Researcher: A methionine lies on a strand of this site, near a histidine and a glycine-rich loop. The target is a quercetin dioxygenase-like cupin family protein from Rhodococcus: MSTQQVEGKLTRIEGLAELHPGEGSGPRIEKLAAVTGATVVRLSFIAGQTMDDHKAGAPILVQTVTGDISFGTADETVSLVPGTAVHVDAGIVHRLVANADSVVQLTILR

The starting design is a 69-residue minibinder: QEEEEEEEELEFIYKKEGEARDKEEGRDRRVVIYAFKDKNGNTYTYTYYAEKNYTEENAKEYIIYFTLQ

Computed backbone of the complex, before any changes:
Amino acid sequence: MSTQQVEGKLTRIEGLAELHPGEGSGPRIEKLAAVTGATVVRLSFIAGQTMDDHKAGAPILVQTVTGDISFGTADETVSLVPGTAVHVDAGIVHRLVANADSVVQLTILR
Amino acid sequence: QEEEEEEEELEFIYKKEGEARDKEEGRDRRVVIYAFKDKNGNTYTYTYYAEKNYTEENAKEYIIYFTLQ
């Protein structure tokens, strides 16, 4: 088996804590990067905005960068505060409710 | 220098109201349905309980990042 020289790329992802909310009941959803193995998305919530029950076609890693999110599935609801994260398998129905103005990093895993 | 060129573009088709069964509460509830199509003619919908005020942009972004991923 030969060893292959791998030429990697460092991609900077900036603005992860920036709050850029939109109108309506849902958060603003913005792609920050598409990199090998992942798409990084910023969710910007004003307090009270929600993502009602939904599911993704890929696993996701969800972490609160600023603010306070209630993250729920059919079986449980957890407080997702800065410094904490959840992983959700593809196809699992979940929801997010912003208890405060919040910025969430959502990473779509491939 | 070039950013990723491929990005899903969705064309709005309609917004309509309907009813959907809420299995947890055992009753029908009012919903709003947004529909979009892609460049190939495939149709995608986003449905929510009507007491929420999700915008066309909320629905489009949801479809792009959670349905089409």

How do they meet?

Modeller: All the structures and binding effects I describe are computed predictions, not laboratory measurements. The binder's loop residues K52, N53 and Y54 sit among target S25, T50 and D52. The helix that follows lies across target I29, M51 and H54.

Researcher: What does E61S do in that helix?

Modeller: The mutant is predicted to bind far better. Glutamate rests against target I29 and hydrogen-bonds to its backbone, whereas serine keeps only the packing. Elsewhere, binder E8 and E57 gain salt bridges to target K31 and R28 respectively, and binder N58 bonds to the backbone of target P27. The smaller residue may let the helix settle more favorably. This becomes the parent sequence.

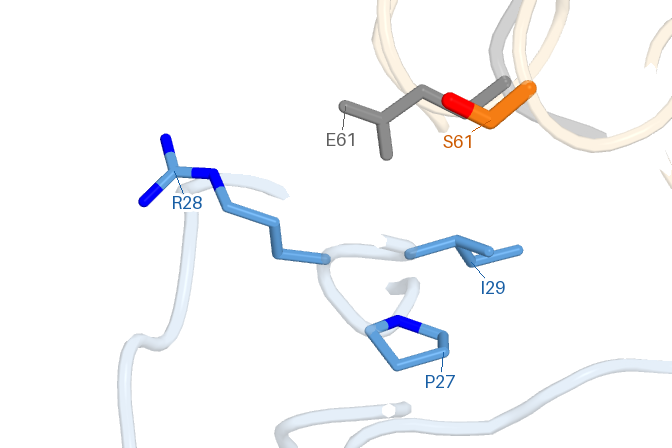
E61S beside target P27, R28 and I29, with the old side chain gray, the new one orange and target residues blue. Each close-up shows one of several predicted models, with close polar atoms joined by dashes; the text goes by what most predictions agree on, which may be fewer bonds.

Researcher: And E57N, earlier in the helix?

Modeller: It is predicted to bind far worse. Neutral asparagine cannot replace glutamate's salt bridge to target R28. That may be the cause, but no reliable pose emerges to show it.

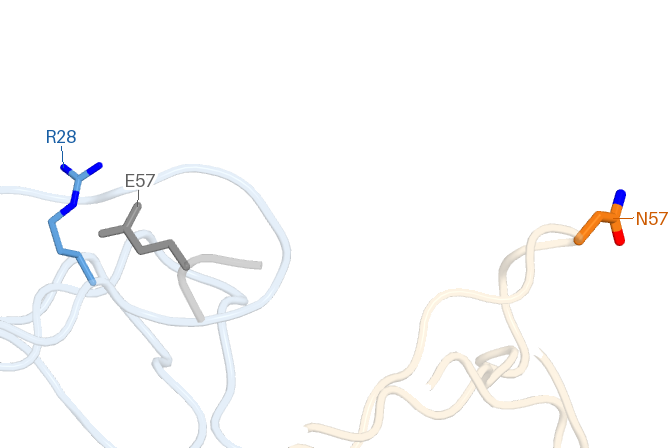
E57N laid onto the earlier design's pose, with target R28.

Researcher: What about Y62F, also in the helix?

Modeller: This one is predicted to bind better. Tyrosine touches target H54, while phenylalanine lies against target P27, I29 and M51. Without its hydroxyl, the ring probably suits those nonpolar neighbors. The change joins the parent sequence.

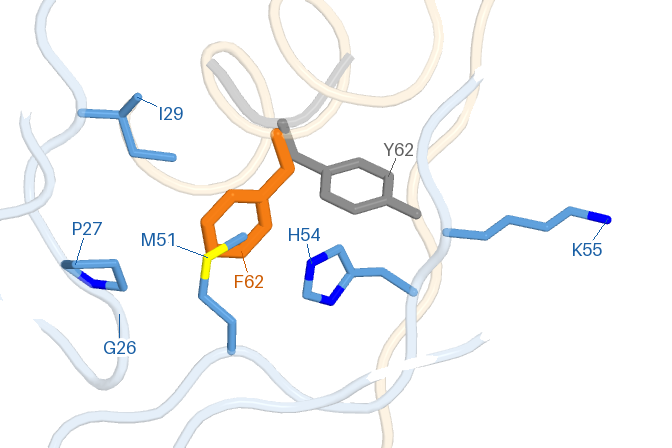
Y62F with target P27, I29, M51 and H54.

Researcher: How does N58I fare, one turn back?

Modeller: Predicted binding is far worse, and the binder's placement becomes uncertain. Asparagine hydrogen-bonds to the backbone of target G26 and P27, which an isoleucine side chain cannot do.

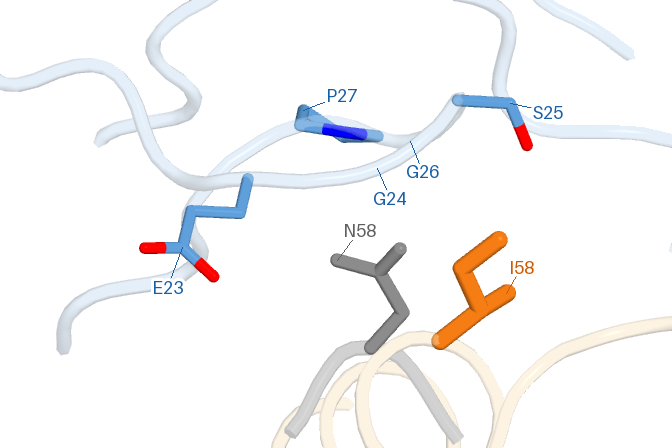
N58I near target S25, G26 and P27.

Researcher: Take Y54R/Y65I, one in the loop and one in the helix.

Modeller: The pair is predicted to bind far worse. Binder Y54 both packs and hydrogen-bonds at target T50 and D52, and also covers S25 and G26. Arginine offers hydrogen bonds and a salt bridge to D52, but loses that packing, and the binder shifts. Binder I65 retains target I29 and V41 while giving up K31 and I108. Neither change is isolated here.

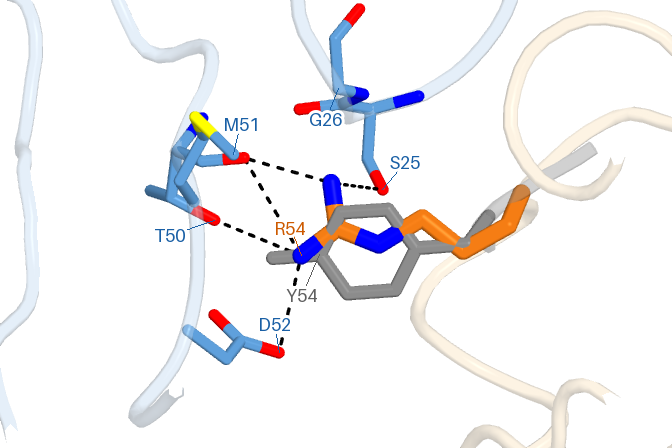
Y54R with target S25, G26, T50 and D52.

Researcher: What happens with T55Y in the loop?

Modeller: The prediction is much worse binding. Threonine rests against target E23, and the tyrosine mutant has no dependable pose. The ring may simply be too bulky there.

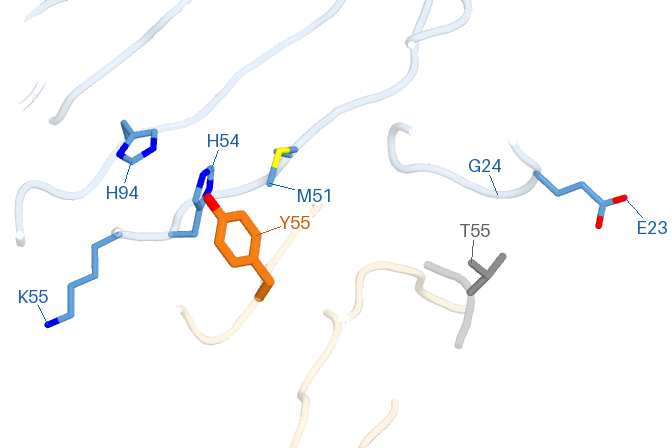
T55Y overlaid on the earlier design's pose, with target E23, G24 and H54.

Researcher: And S61N/Q69I, which includes the binder's last residue?

Modeller: Together they are predicted to bind far worse. Position 61 still touches target I29 and position 69 still touches target I108, although binder K52 loses its packing against target S25. These contacts hardly explain so large a drop.

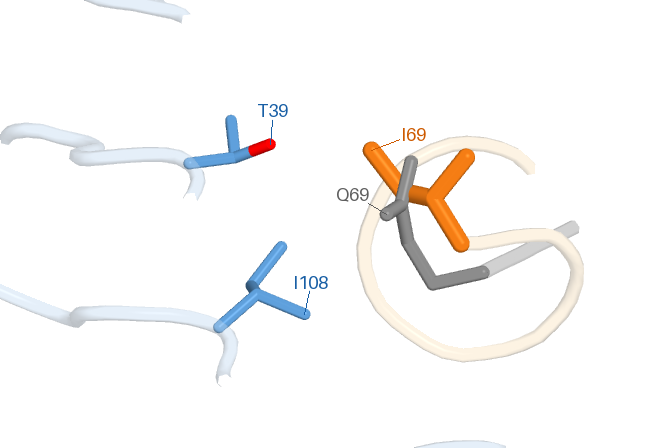
Q69I beside target T39 and I108.

Researcher: What about S61N alone?

Modeller: It is predicted to bind worse. Contact with target I29 persists, but binder N58 loses its bond to target P27. As with glutamate, a side chain larger than serine seems to seat the helix less well. The milder loss suggests that Q69I adds its own cost in the pair.

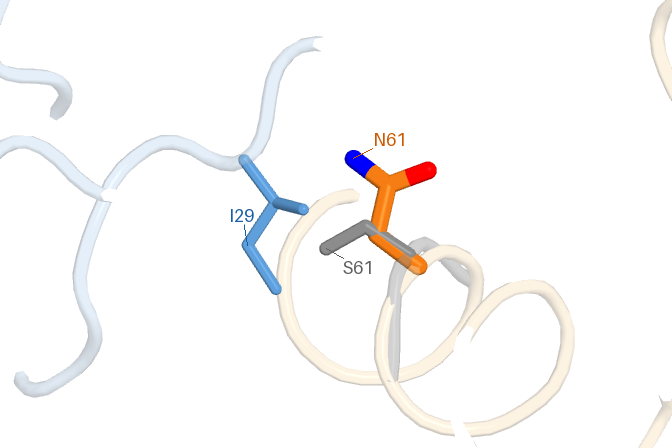
S61N next to target I29.

Researcher: What comes of E57L/F66V, at opposite ends of the helix?

Modeller: The mutant is predicted to bind far worse, with no trustworthy placement. Leucine cannot form the salt bridge to target R28, and valine lacks the ring that covers target M51, H54, A56 and L106. The lost charge echoes E57N, but the two changes cannot be separated here.

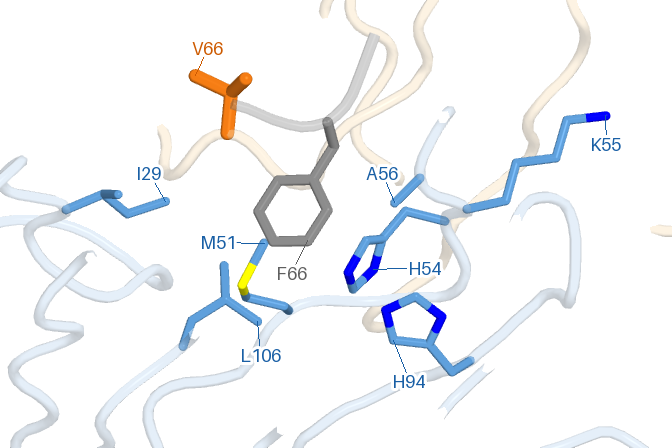
F66V laid onto the earlier design's pose, with target M51, H54, A56 and L106.

Researcher: How does N58Y/Y65I do in the helix?

Modeller: This mutant is predicted to bind better. Binder Y58 trades asparagine's hydrogen bonds for packing across target G26, P27, I29 and M51, while binder I65 keeps target I29, K31 and V41 but loses I108. Binder F62 leaves target P27 and I29 for H54, and binder Q69 gains a hydrogen bond to target T39. The broad ring plausibly repays the lost bonds, though the credit belongs to the pair. Both enter the parent sequence.

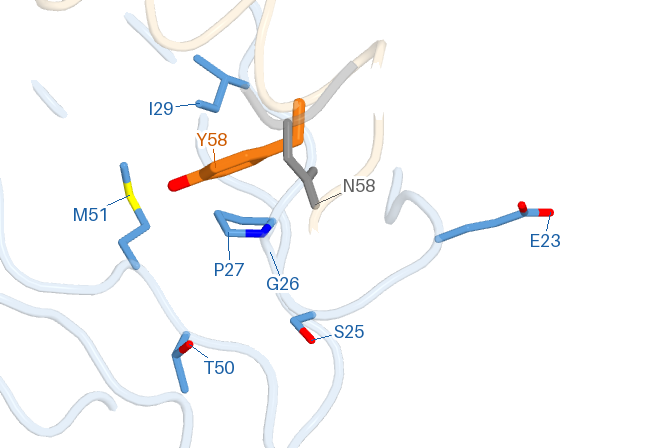
N58Y with target G26, P27, I29 and M51.

Researcher: And K52T/Y58V, spanning loop and helix?

Modeller: Far worse binding is predicted. Threonine replaces lysine's salt bridge to target D52 with a hydrogen bond, and valine only grazes target G26 and P27. Like isoleucine, valine branches close to the backbone, which may fit position 58 poorly, but either change could be responsible.

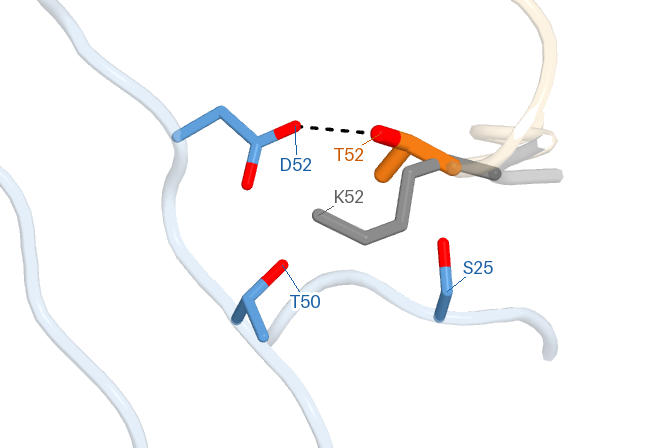
K52T with target S25, T50 and D52.

Researcher: What of E24R/K52Q, in two binder loops?

Modeller: That combination is predicted to bind far worse. Binder E24 has no steady partner, but arginine reaches target G72 and its neighbors, close to the similarly charged target R95. Glutamine gives up the salt bridge to target D52. The binder shifts, and its N53 loses the backbone bonds to target S25.

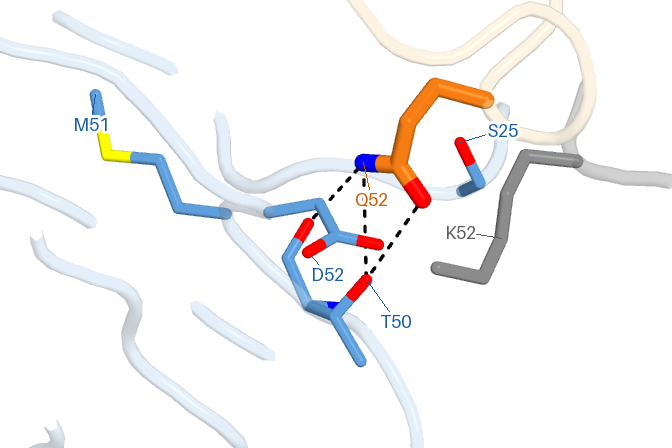
K52Q among target S25, T50, M51 and D52.

Researcher: What about E3W, near the binder's amino terminus?

Modeller: It is predicted to bind about the same. Neither residue makes lasting contact with the target, and the parent sequence keeps E3.

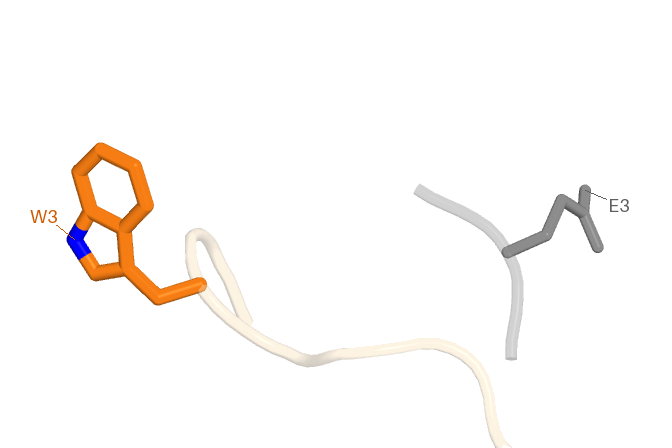
E3W, with the old binder laid onto the new pose and no target residue close enough to draw.

Researcher: And E24R by itself?

Modeller: Alone, it is predicted to bind far worse. Arginine forms a salt bridge with target D53 but again approaches R95, while binder K52 and T55 lose their packing on target S25 and E23. Charge repulsion may disturb the interface, and this change could account for the earlier pair's loss.

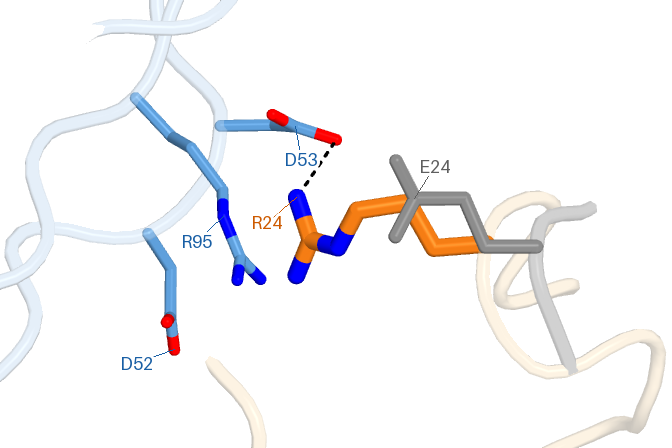
E24R near target D52, D53 and R95, with the old binder laid onto the new pose.

Researcher: How does K52Q/F66N fare?

Modeller: Predicted binding is essentially unchanged. Glutamine loses the salt bridge to target D52 but hydrogen-bonds to target S25. Asparagine keeps target A56 and bonds to the backbone of K55, giving up M51, H54 and L106. The new bonds may offset the losses. Neither change is kept.

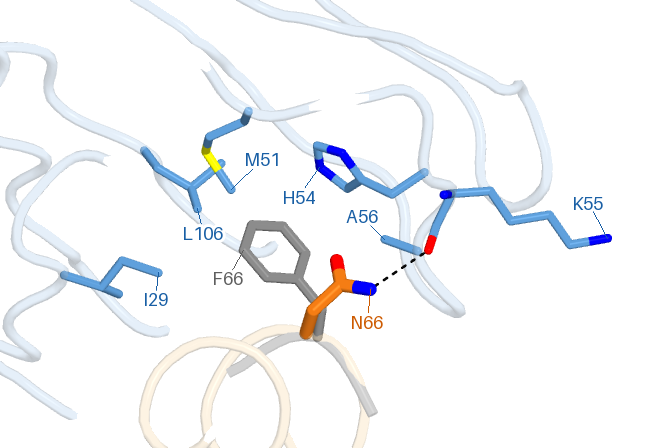
F66N with target M51, H54, K55, A56 and L106.

Researcher: And Y34L, on the binder's second strand?

Modeller: It is predicted to bind about as well as the parent sequence, which stays. Neither side chain steadily touches the target, although binder Q69 loses its bond to target T39.

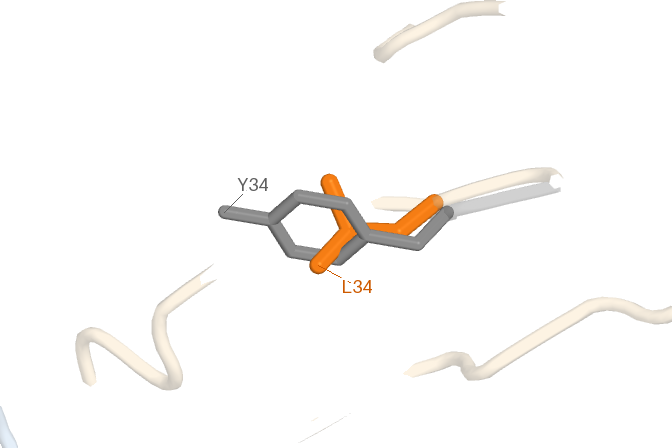
Y34L, with no target residue near enough to draw.

Researcher: What does F66I do in the helix?

Modeller: The mutant is predicted to bind much the same. Isoleucine leaves the ring's partners for target I29, which binder F62 also gains and binder S61 loses. The packing seems able to rearrange here. The parent sequence retains F66.

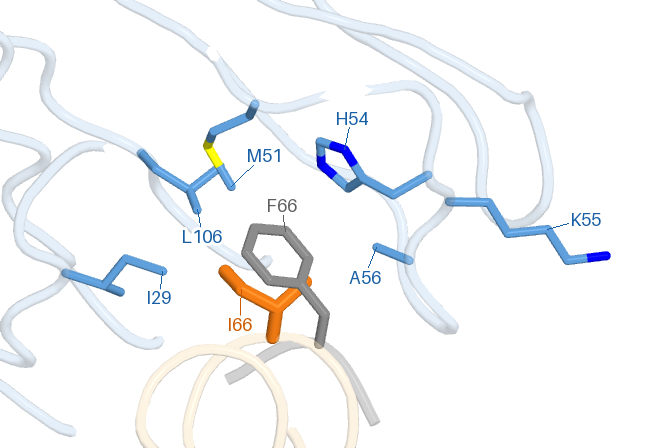
F66I with target I29, M51, H54 and L106.

Researcher: Which design comes out best?

Modeller: The one carrying N58Y/E61S/Y62F/Y65I, which is predicted to bind far better than the start, with a confidently modelled interface: QEEEEEEEELEFIYKKEGEARDKEEGRDRRVVIYAFKDKNGNTYTYTYYAEKNYTEEYAKSFIIIFTLQ

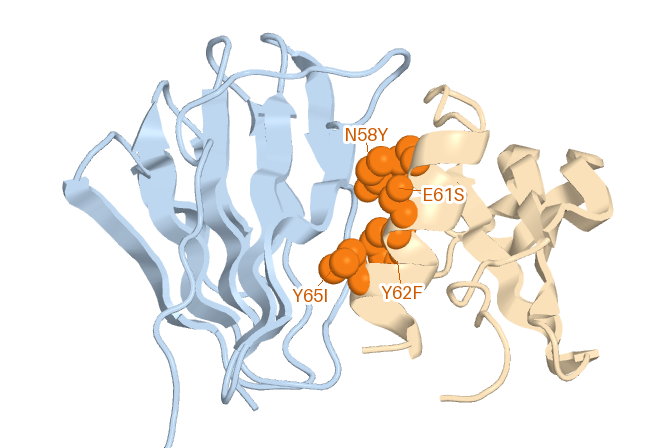
The whole final complex, target pale blue and binder pale orange, with side chains that differ from the start as orange spheres.

Researcher: So what does this target want from a binder?

Modeller: The predictions favor a largely nonpolar helix face over target I29 and M51: tyrosine at binder position 58 together with isoleucine at 65, phenylalanine at 62, and a small serine at 61. Beside it, they favor an acidic binder E57 facing target R28, a compact T55, and Y54 packing and hydrogen-bonding at target T50 and D52. Binder Q69 seems worth keeping near target T39 and I108. Positions 52 and 66 look more forgiving, since K52Q/F66N and F66I are tolerated.

They argue against removing the charge at 57, enlarging 55 or 61, placing isoleucine or possibly valine at 58, and putting arginine at 24, where it approaches target R95.